Changing a nanobody against SecB, step by step

The target was the bacterial protein-export protein SecB: MSDTPASPNNAAGPAGANPQNPPSLTVLAQYVKDLSFENPRAPEVYQANEAPKIDVNVDVQGRQLHTDQYEIELSVAARANQGDSAEVMFVTEATYAGIFEIKNVPKEQLEMLMLVECPRLLFPFMRQIVADATRNGNFPPLMLEPIDFMGIYIANAQRKAAAAANPQTEPAS

The starting nanobody, numbered sequentially rather than by an antibody scheme, was: QVQLVESGGGLVQVGGSLRLSCVVSGSDFSKYVLGWYRQAPGKRREMVADIFRLGAMFYAGSVKGRFTISRDNAKKTSYLQMNNVKPEDTGVYYCRLYRSSDYWGQGTQVTVSS

Computed backbone of the complex, before any changes:
Amino acid sequence: MSDTPASPNNAAGPAGANPQNPPSLTVLAQYVKDLSFENPRAPEVYQANEAPKIDVNVDVQGRQLHTDQYEIELSVAARANQGDSAEVMFVTEATYAGIFEIKNVPKEQLEMLMLVECPRLLFPFMRQIVADATRNGNFPPLMLEPIDFMGIYIANAQRKAAAAANPQTEPAS
Amino acid sequence: QVQLVESGGGLVQVGGSLRLSCVVSGSDFSKYVLGWYRQAPGKRREMVADIFRLGAMFYAGSVKGRFTISRDNAKKTSYLQMNNVKPEDTGVYYCRLYRSSDYWGQGTQVTVSS
């Protein structure tokens, strides 16, 4: 006689899992859509004594192309000032995108995969693009810090909810 | 010949609103970063806001949430909407247009009074 608990061969799989249709995320293509670097004070800027102050703006956009296929765009803009002055040292903008196939994912998770996980996968390439652009401008390479894409997603959702609740920036009609 | 003409400056009461405009002629406007800068007497010129070619926006911490920069490429115009103004917003406001070249307007005075 066996005192062993019920065999692990019993029972249906866990709720929400489907072994025949597992969730998946596949990168089908990646590409630069736009890249610019402006160095308007070259070469005089290289005589600057003050450390640069750098501001970075990050945006993520997604759109559906076909069934289960989405384009995700990661856009980064960076602005470097000469110390506390108004004098810009460089500006750069880049949009790096990918086509992702996302299958067998609940609709509630789809937007987060598109706007959080996909840009995480694109980010290392964007970091290198920005670093190369700034290095080729004869500045120390700008190495973007890790980006909290979940934080951006949540903040944008909160702004969207707040705008819907208070639509009254005076549209003068 | 590139020209930048600011307008909309003047006297505004604390808590009020003012909209600055900068009309640009003689350039391929859509390719430039547009900025608004300000200078109070005895202080360095400081950035207020920039809007990049593809729409990314940067604001000084002191104006974030109160001021909005925008661009209208069809009208070759940059706007600075100033809401809930404070006395420290007083100064001369300059429009800036830059890329490989760097252009400044003549400035427009904004005075915030109580």
């Amino acid at each position: 006689m066996s005192d062993t608990p019920a065999s692990p061969n019993n029972a249906a799989g866990p709720a929400g899992a489907n072994p025949q249709n597992p969730p998946s995320l596949t990168v089908l293509a990646q590409y630069v859509k736009d890249l610019s670097f402006e160095n308007p004070r070259a070469p005089e800027v290289y005589q600057a004594n003050e450390a640069p102050k750098i501001d970075v703006n990050v945006d993520v956009q997604g759109r559906q192309l076909h069934t289960d296929q989405y384009e995700i765009e990661l856009s980064v803009a960076a602005r470097a000032n000469q110390g506390d002055s108004a004098e810009v040292m460089f500006v750069t903008e880049a949009t790096y995108a990918g086509i992702f196939e996302i299958k067998n994912v609940p609709k509630e998770q789809l937007e987060m995969l598109m706007l959080v996980e996909c840009p995480r996968l694109l980010f290392p390439f964007m970091r290198q693009i920005v670093a190369d652009a700034t290095r080729n401008g004869n500045f120390p390479p700008l190495m973007l810090e890790p980006i909290d894409f979940m934080g951006i997603y949540i903040a944008n959702a909160q702004r969207k909810a707040a705008a819907a609740a208070n639509p009254q920036t005076e549209p003068a009609s | 010949q590139v020209q930048l003409v600011e307008s909309g400056g003047g006297l505004v009461q604390v808590g009020g609103s003012l909209r600055l405009s900068c009309v640009v002629s003689g350039s391929d406007f859509s390719k430039y970063v547009l900025g608004w800068y300000r200078q109070a007497p005895g202080k360095r010129r400081e950035m207020v806001a920039d809007i990049f070619r593809l729409g990314a926006m940067f604001y000084a911490g002191s104006v974030k949430g109160r001021f909005t920069i925008s661009r209208d490429n069809a009208k070759k115009t940059s706007y600075l909407q100033m809401n809930n103004v404070k006395p420290e917003d007083t100064g001369v406001y300059y429009c800036r247009l830059y890329r490989s070249s760097d252009y400044w307007g003549q400035g427009t005075q904004v005075t915030v009074s109580s």

All structures and shifts in binding described here were computed predictions, not experimental observations.

The first step, p.Tyr98Phe in the binder's CDR3, gave a predicted gain and became the reference, the design on which further changes were made. Tyr98 had rested against SecB's Val88 and Val91. Without the hydroxyl, the ring kept those contacts and also reached the target's Pro40, while binder Arg96 formed a salt bridge with target Glu87. Either the wider nonpolar contact or the new charge pair could have helped.

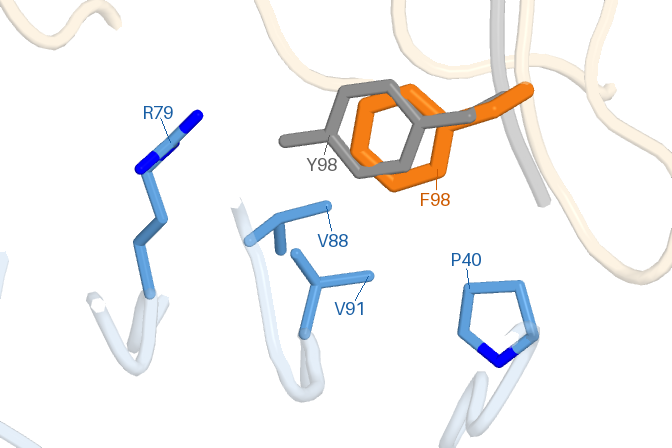
The p.Tyr98Phe change is shown with the old side chain in gray, the new in orange, and SecB's Pro40, Arg79, Val88 and Val91 in blue. Each close-up shows one of several predicted models, with close polar atoms joined by dashes; the text follows the consensus of the predictions, so the two can differ.

Next, p.Arg96Lys + p.Phe98Asn, both in CDR3, produced a large predicted loss. Lysine kept the positive charge but not the salt bridge to SecB's Glu87. The small, polar asparagine only grazed the target's Pro40, Val88 and Val91, a nonpolar patch it probably suited poorly. The reference was kept.

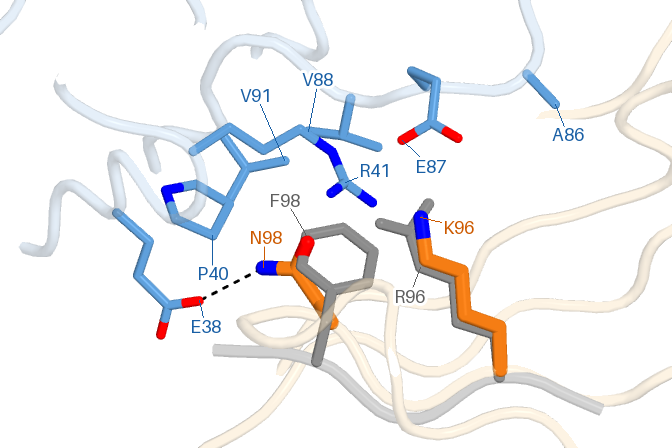
The p.Arg96Lys + p.Phe98Asn changes appear with target residues including Pro40, Glu87, Val88 and Val91.

With p.Phe58Ala + p.Arg99Tyr, in CDR2 and CDR3, the predicted loss was large. Binder Phe58 had lain across SecB's strand residues Asp55, Val56, Asn57, Ala77 and Arg79, and binder Arg99 had paired with target Glu38. Alanine removed the ring and tyrosine the charge, but the variant could not be placed reliably on SecB, so its contacts were unknown.

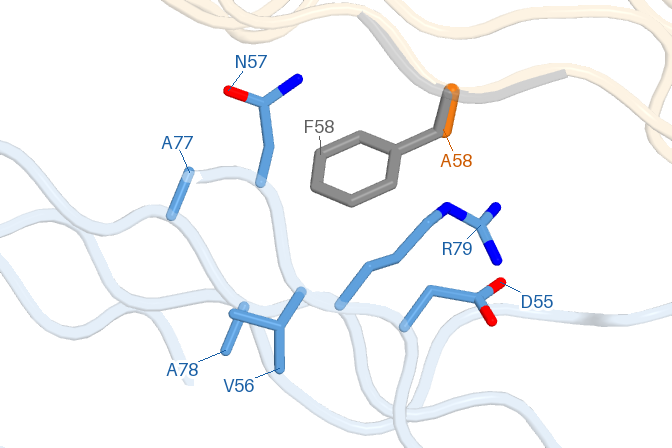
The p.Phe58Ala change is laid onto the earlier design's pose, beside SecB's Asp55 to Asn57 and Ala77 to Arg79.

On its own, p.Arg99Val left predicted binding about level and was not carried forward. Valine gave up the salt bridge to SecB's Glu38 but still touched that residue, along with Pro40 and Val91. Among other shifts, binder Phe98 lost contact with target Val91, and binder Arg96 traded its salt bridge for a hydrogen bond to the backbone of target Ala86. The charge at position 99 therefore seemed dispensable, perhaps because new packing compensated.

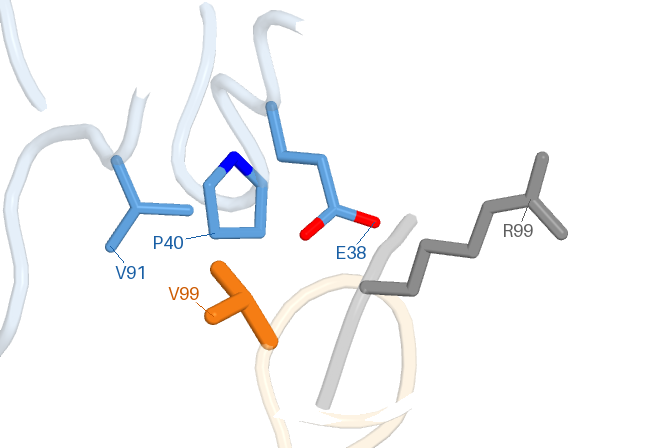
The p.Arg99Val change is drawn with SecB's Glu38, Pro40 and Val91.

The CDR2 pair p.Asp50Pro + p.Phe58Leu brought a large predicted loss. No trustworthy binding arrangement emerged. In the reference, binder Asp50 formed a salt bridge with SecB's Arg79, which proline could not supply, and leucine offered less flat surface than the Phe58 ring. Proline might also have strained the backbone, but the effects could not be separated.

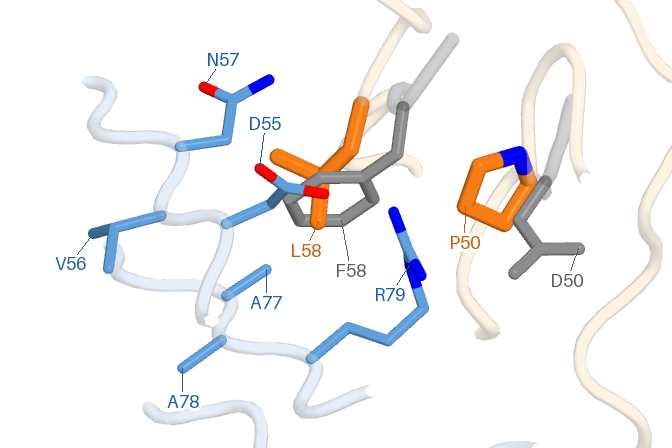
SecB's Asp55 to Asn57 and Ala77 to Arg79 are shown around p.Asp50Pro + p.Phe58Leu.

Also in CDR2, p.Arg53Lys + p.Leu54Arg yielded a predicted gain and became the new reference. Lys53 preserved the salt bridge to SecB's Asp34 and the hydrogen bond to its Ser36, though the bridge to target Glu93 became simple packing. Arg54 retained the backbone hydrogen bond to Glu93, lay against Asp34 and Glu93, and added a hydrogen bond to target Thr95. A long, basic side chain plausibly suited these acidic strands better than leucine, although neither change was tested alone.

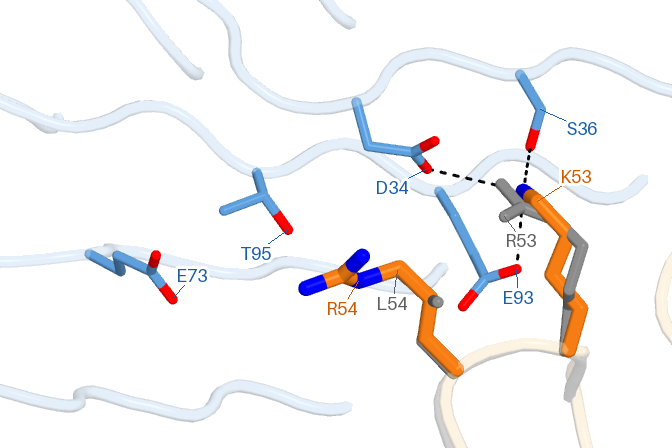
The p.Arg53Lys + p.Leu54Arg changes appear with SecB's Asp34, Ser36, Glu73, Glu93 and Thr95.

Combining p.Arg54Ile + p.Phe98Tyr led to a predicted loss. Isoleucine held the backbone hydrogen bond to SecB's Glu93, which needed no particular side chain, but lost the contacts with its Asp34 and Thr95. Tyr98 no longer reached target Pro40. Either change could have contributed, and both were dropped.

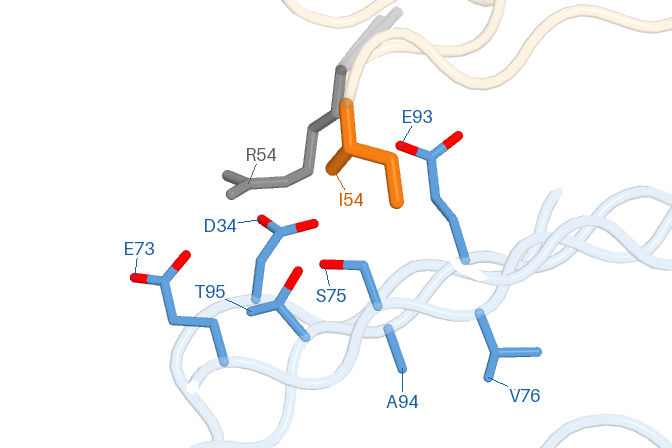
The p.Arg54Ile change is shown among target residues including Asp34, Glu73, Glu93 and Thr95.

In CDR3, p.Arg96Gly + p.Phe98Trp registered a predicted loss. Glycine, with no side chain, forfeited the salt bridge to SecB's Glu87. Tryptophan covered the same target residues as phenylalanine, Pro40, Val88 and Val91, so its extra bulk found no new partner. Binder Arg54 also slipped away from target Asp34.

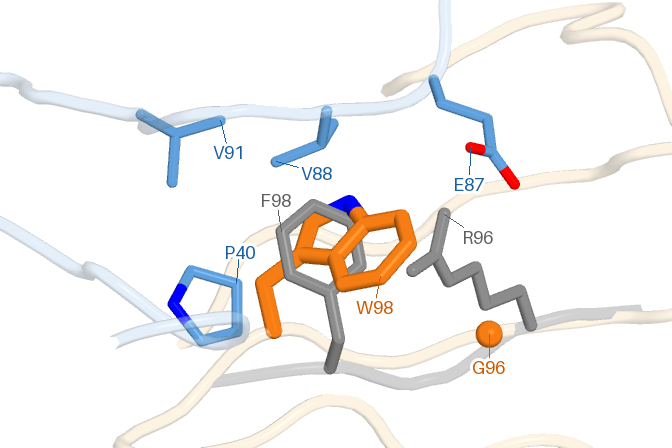
The p.Arg96Gly + p.Phe98Trp changes are drawn beside SecB's Pro40, Glu87, Val88 and Val91.

The single CDR2 change p.Lys53Asp caused a large predicted loss. The salt bridge to SecB's Asp34 and the hydrogen bond to its Ser36 vanished, and the new carboxylate sat near the equally negative target Glu93. Framework residues Glu46 and Met47 of the binder also lost contacts with the target loop at Ser85 and Ala86. This isolated charge reversal suggested that the acidic patch favored a positive partner.

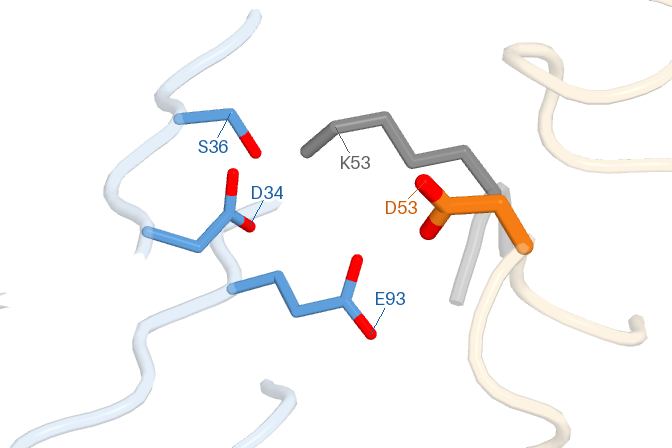
The p.Lys53Asp change appears with SecB's Asp34, Ser36 and Glu93.

For p.Lys53Tyr + p.Phe58His, the outcome was a large predicted loss. The variant's position on SecB was too uncertain for contacts to be read. On chemical grounds, tyrosine could not replace lysine's charge beside target Asp34, and histidine presented a smaller, more polar ring to the strands that binder Phe58 had covered.

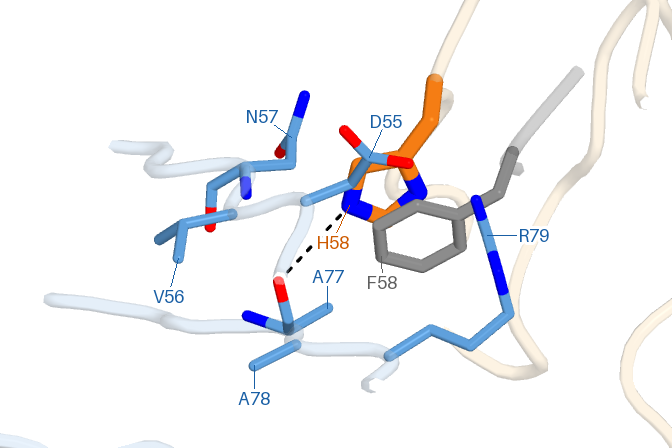
The p.Phe58His change is shown with the target's Asp55 to Asn57 and Ala77 to Arg79.

The step p.Phe58Ile + p.Ser100Lys, spanning CDR2 and CDR3, ended in a large predicted loss. Isoleucine touched SecB's Asp55 and Asn57 but no longer its Val56, Ala77, Ala78 or Arg79, and the binder's framework Tyr37 lost its hydrogen bond to Arg79. Position 100 merely brushed the target before and after. The contacts thus pointed toward the missing ring, without clearing the lysine.

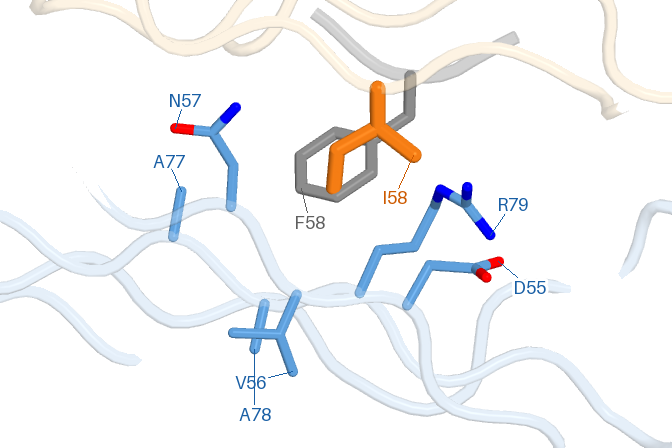
The p.Phe58Ile change is drawn against SecB's Asp55 to Asn57 and Ala77 to Arg79.

Made alone, p.Arg96Leu in CDR3 gave a predicted loss. Arginine had been in mixed surroundings, close to SecB's positive Arg79 but paired with its Glu87. Leucine removed both the repulsion and the attraction and made no lasting contact of its own, which suggested that arginine had been useful on balance.

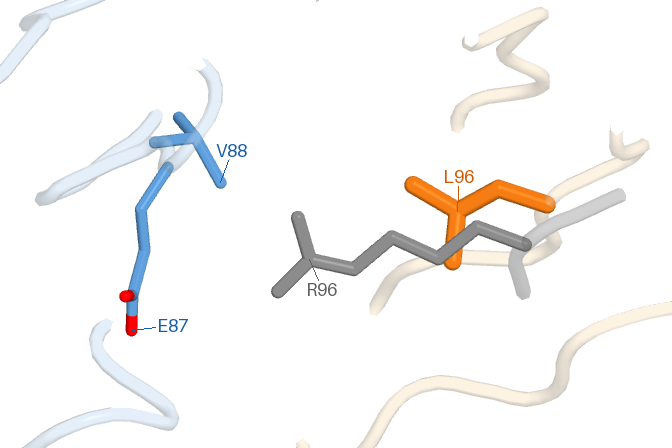
SecB's Glu87 and Val88 are shown near p.Arg96Leu.

Together, p.Phe58Val + p.Phe98Glu resulted in a large predicted loss. No dependable complex could be modelled. Valine was probably too short to span the strands beneath binder Phe58, and glutamate would have brought a charge to SecB's nonpolar Pro40, Val88 and Val91, though both ideas rested only on the reference's contacts.

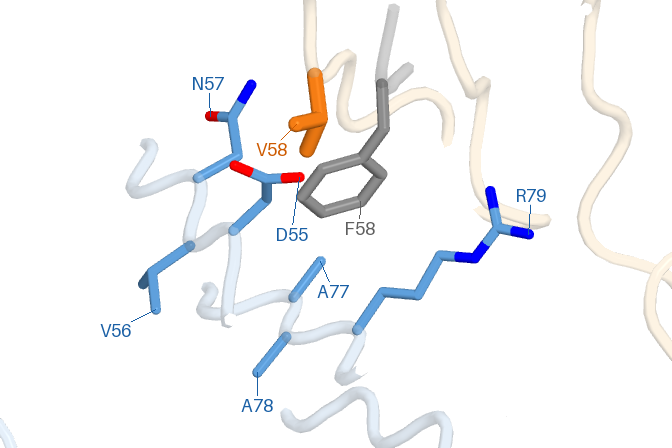
The p.Phe58Val change appears beside the target's Asp55 to Asn57 and Ala77 to Arg79.

At the same positions, p.Phe58Leu + p.Phe98Leu also showed a large predicted loss. Leu98 met the same target residues as the ring it replaced, whereas Leu58 fell short of SecB's Ala77 and Ala78. The binder's framework contacts rearranged around target Ser85 and Ala86. Hydrophobic character alone was apparently insufficient for at least one of these positions.

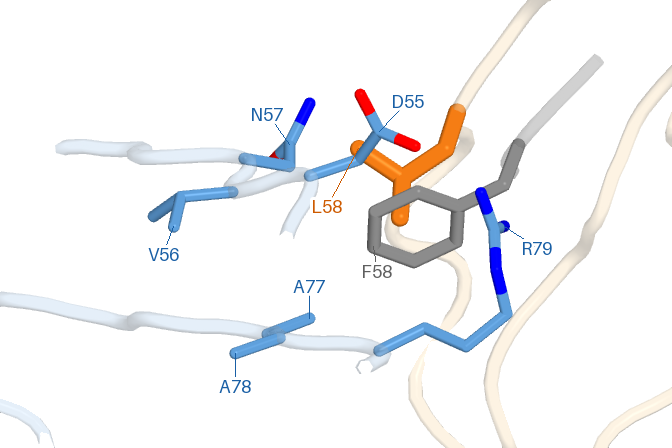
The p.Phe58Leu change is shown with SecB's Asp55 to Asn57 and Ala77 to Arg79.

The CDR2 change p.Phe52Trp came with a large predicted loss. Phenylalanine had nestled among SecB's Ala77, Ala78, Arg79, Val91 and Glu93, and of these tryptophan kept only Val91. The neighbors suffered too: binder Lys53 lost its hydrogen bond to target Ser36, and binder Arg54 its backbone bond to Glu93. The larger ring probably did not fit and displaced the loop.

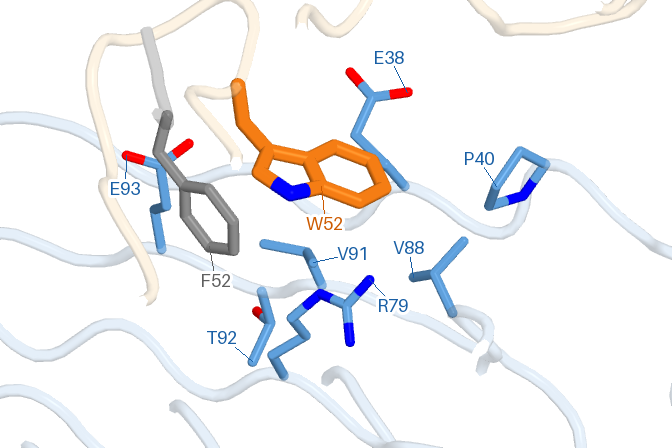
The p.Phe52Trp change is drawn among target residues including Arg79, Val91, Thr92 and Glu93.

In the same loop, p.Asp50Arg + p.Phe52Thr produced a large predicted loss. The variant found no convincing placement. Arginine would have set a positive charge against SecB's Arg79, formerly the aspartate's salt-bridge partner, and threonine would have left much of the phenylalanine's space empty. Either might have been enough.

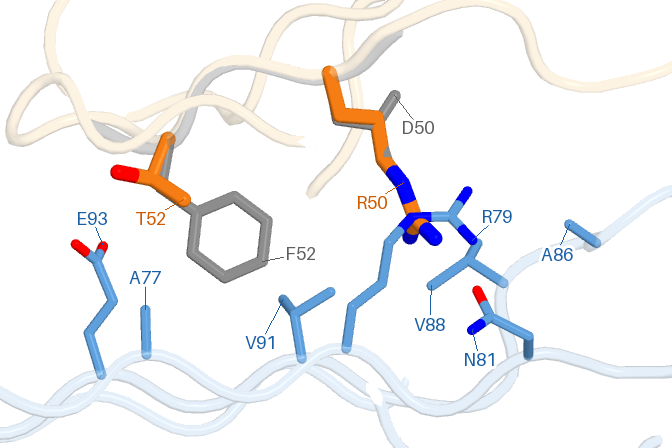
The p.Asp50Arg + p.Phe52Thr changes are laid onto the earlier design's pose, near target residues including Ala77, Arg79, Val91 and Glu93.

Pairing CDR1 with CDR2, p.Val33Ala + p.Phe58Leu returned a large predicted loss. Position 33 only skimmed SecB's Val91 with either side chain. Leu58 stayed on target Asp55 to Asn57 but left Ala77 to Arg79, and binder Tyr37 lost its hydrogen bond to Arg79. As with isoleucine, incomplete coverage of the strands was a likely cause. The reference remained the design carrying Lys53, Arg54 and Phe98.

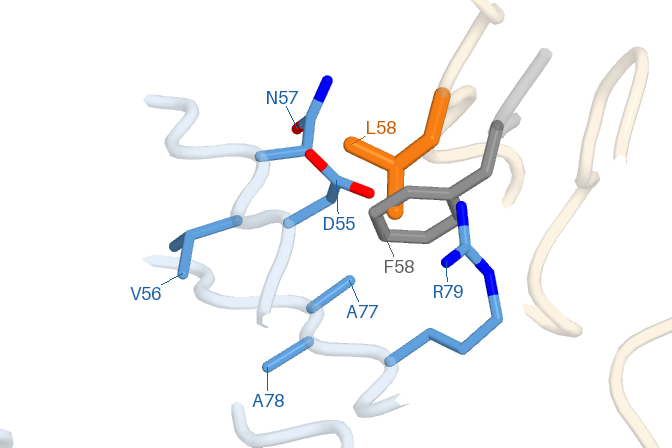
The target's Asp55 to Asn57 and Ala77 to Arg79 are drawn around p.Phe58Leu.

Within CDR3, p.Phe98Tyr + p.Asp102Gly gave a predicted gain and was adopted. Tyr98 let go of SecB's Pro40 but stayed on its Val88 and Val91, and this time formed a hydrogen bond to its Arg79. Binder Arg54 gained a hydrogen bond to target Ser75, while its packing on Asp34 and the framework contacts with target Ser85 lapsed. Neither aspartate nor glycine at position 102 held a steady contact, so the contacts did not explain that change's role. Since phenylalanine had been preferred earlier, the hydroxyl's value may have depended on reaching Arg79, perhaps with help from a more flexible loop.

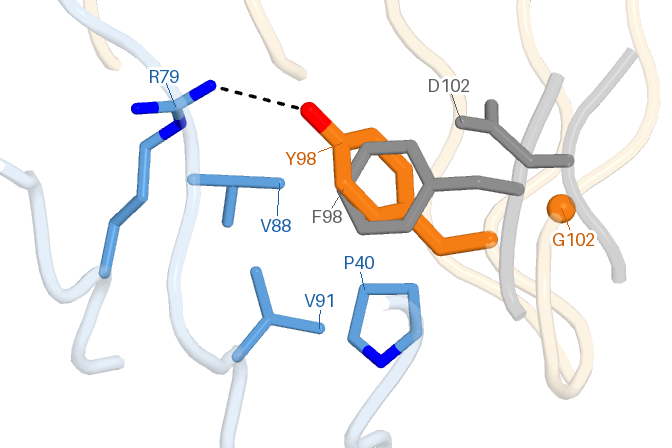
The p.Phe98Tyr + p.Asp102Gly changes appear with SecB's Pro40, Arg79, Val88 and Val91.

That design was the best overall, with a large predicted gain over the start. Because position 98 had returned to tyrosine, its net changes were p.Arg53Lys + p.Leu54Arg + p.Asp102Gly.

Its sequence was: QVQLVESGGGLVQVGGSLRLSCVVSGSDFSKYVLGWYRQAPGKRREMVADIFKRGAMFYAGSVKGRFTISRDNAKKTSYLQMNNVKPEDTGVYYCRLYRSSGYWGQGTQVTVSS

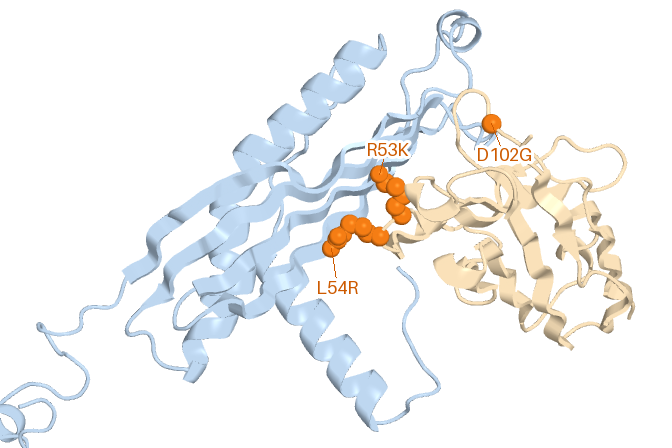
The whole final complex is shown with SecB in pale blue, the binder in pale orange, and side chains that differ from the start as orange spheres.

Taken together, the predictions favored a binder whose CDR2 matched SecB's strands in both charge and shape. Basic side chains suited positions 53 and 54: in the final model Lys53 paired with target Asp34, while Arg54 paired with target Glu73 and hydrogen-bonded to its Ser75. The target's Arg79 was met by the binder's acidic Asp50 and by hydrogen bonds from Tyr37 and Tyr98. Phenylalanine was favored at binder positions 52 and 58. Every variant lacking Phe58 showed a large predicted loss, although each carried a second change.

In CDR3, the predictions favored phenylalanine or tyrosine at 98, over SecB's Val88 and Val91, and arginine rather than leucine at 96, though Arg96 was not among the final contacts. Position 99 tolerated valine and position 102 accepted glycine. The clearest things to avoid, each tested alone, were an acid at 53 and tryptophan at 52. The paired changes also argued, less directly, against giving up the acid at 50, replacing the phenyl ring at 58, or putting a small polar or charged side chain at 98.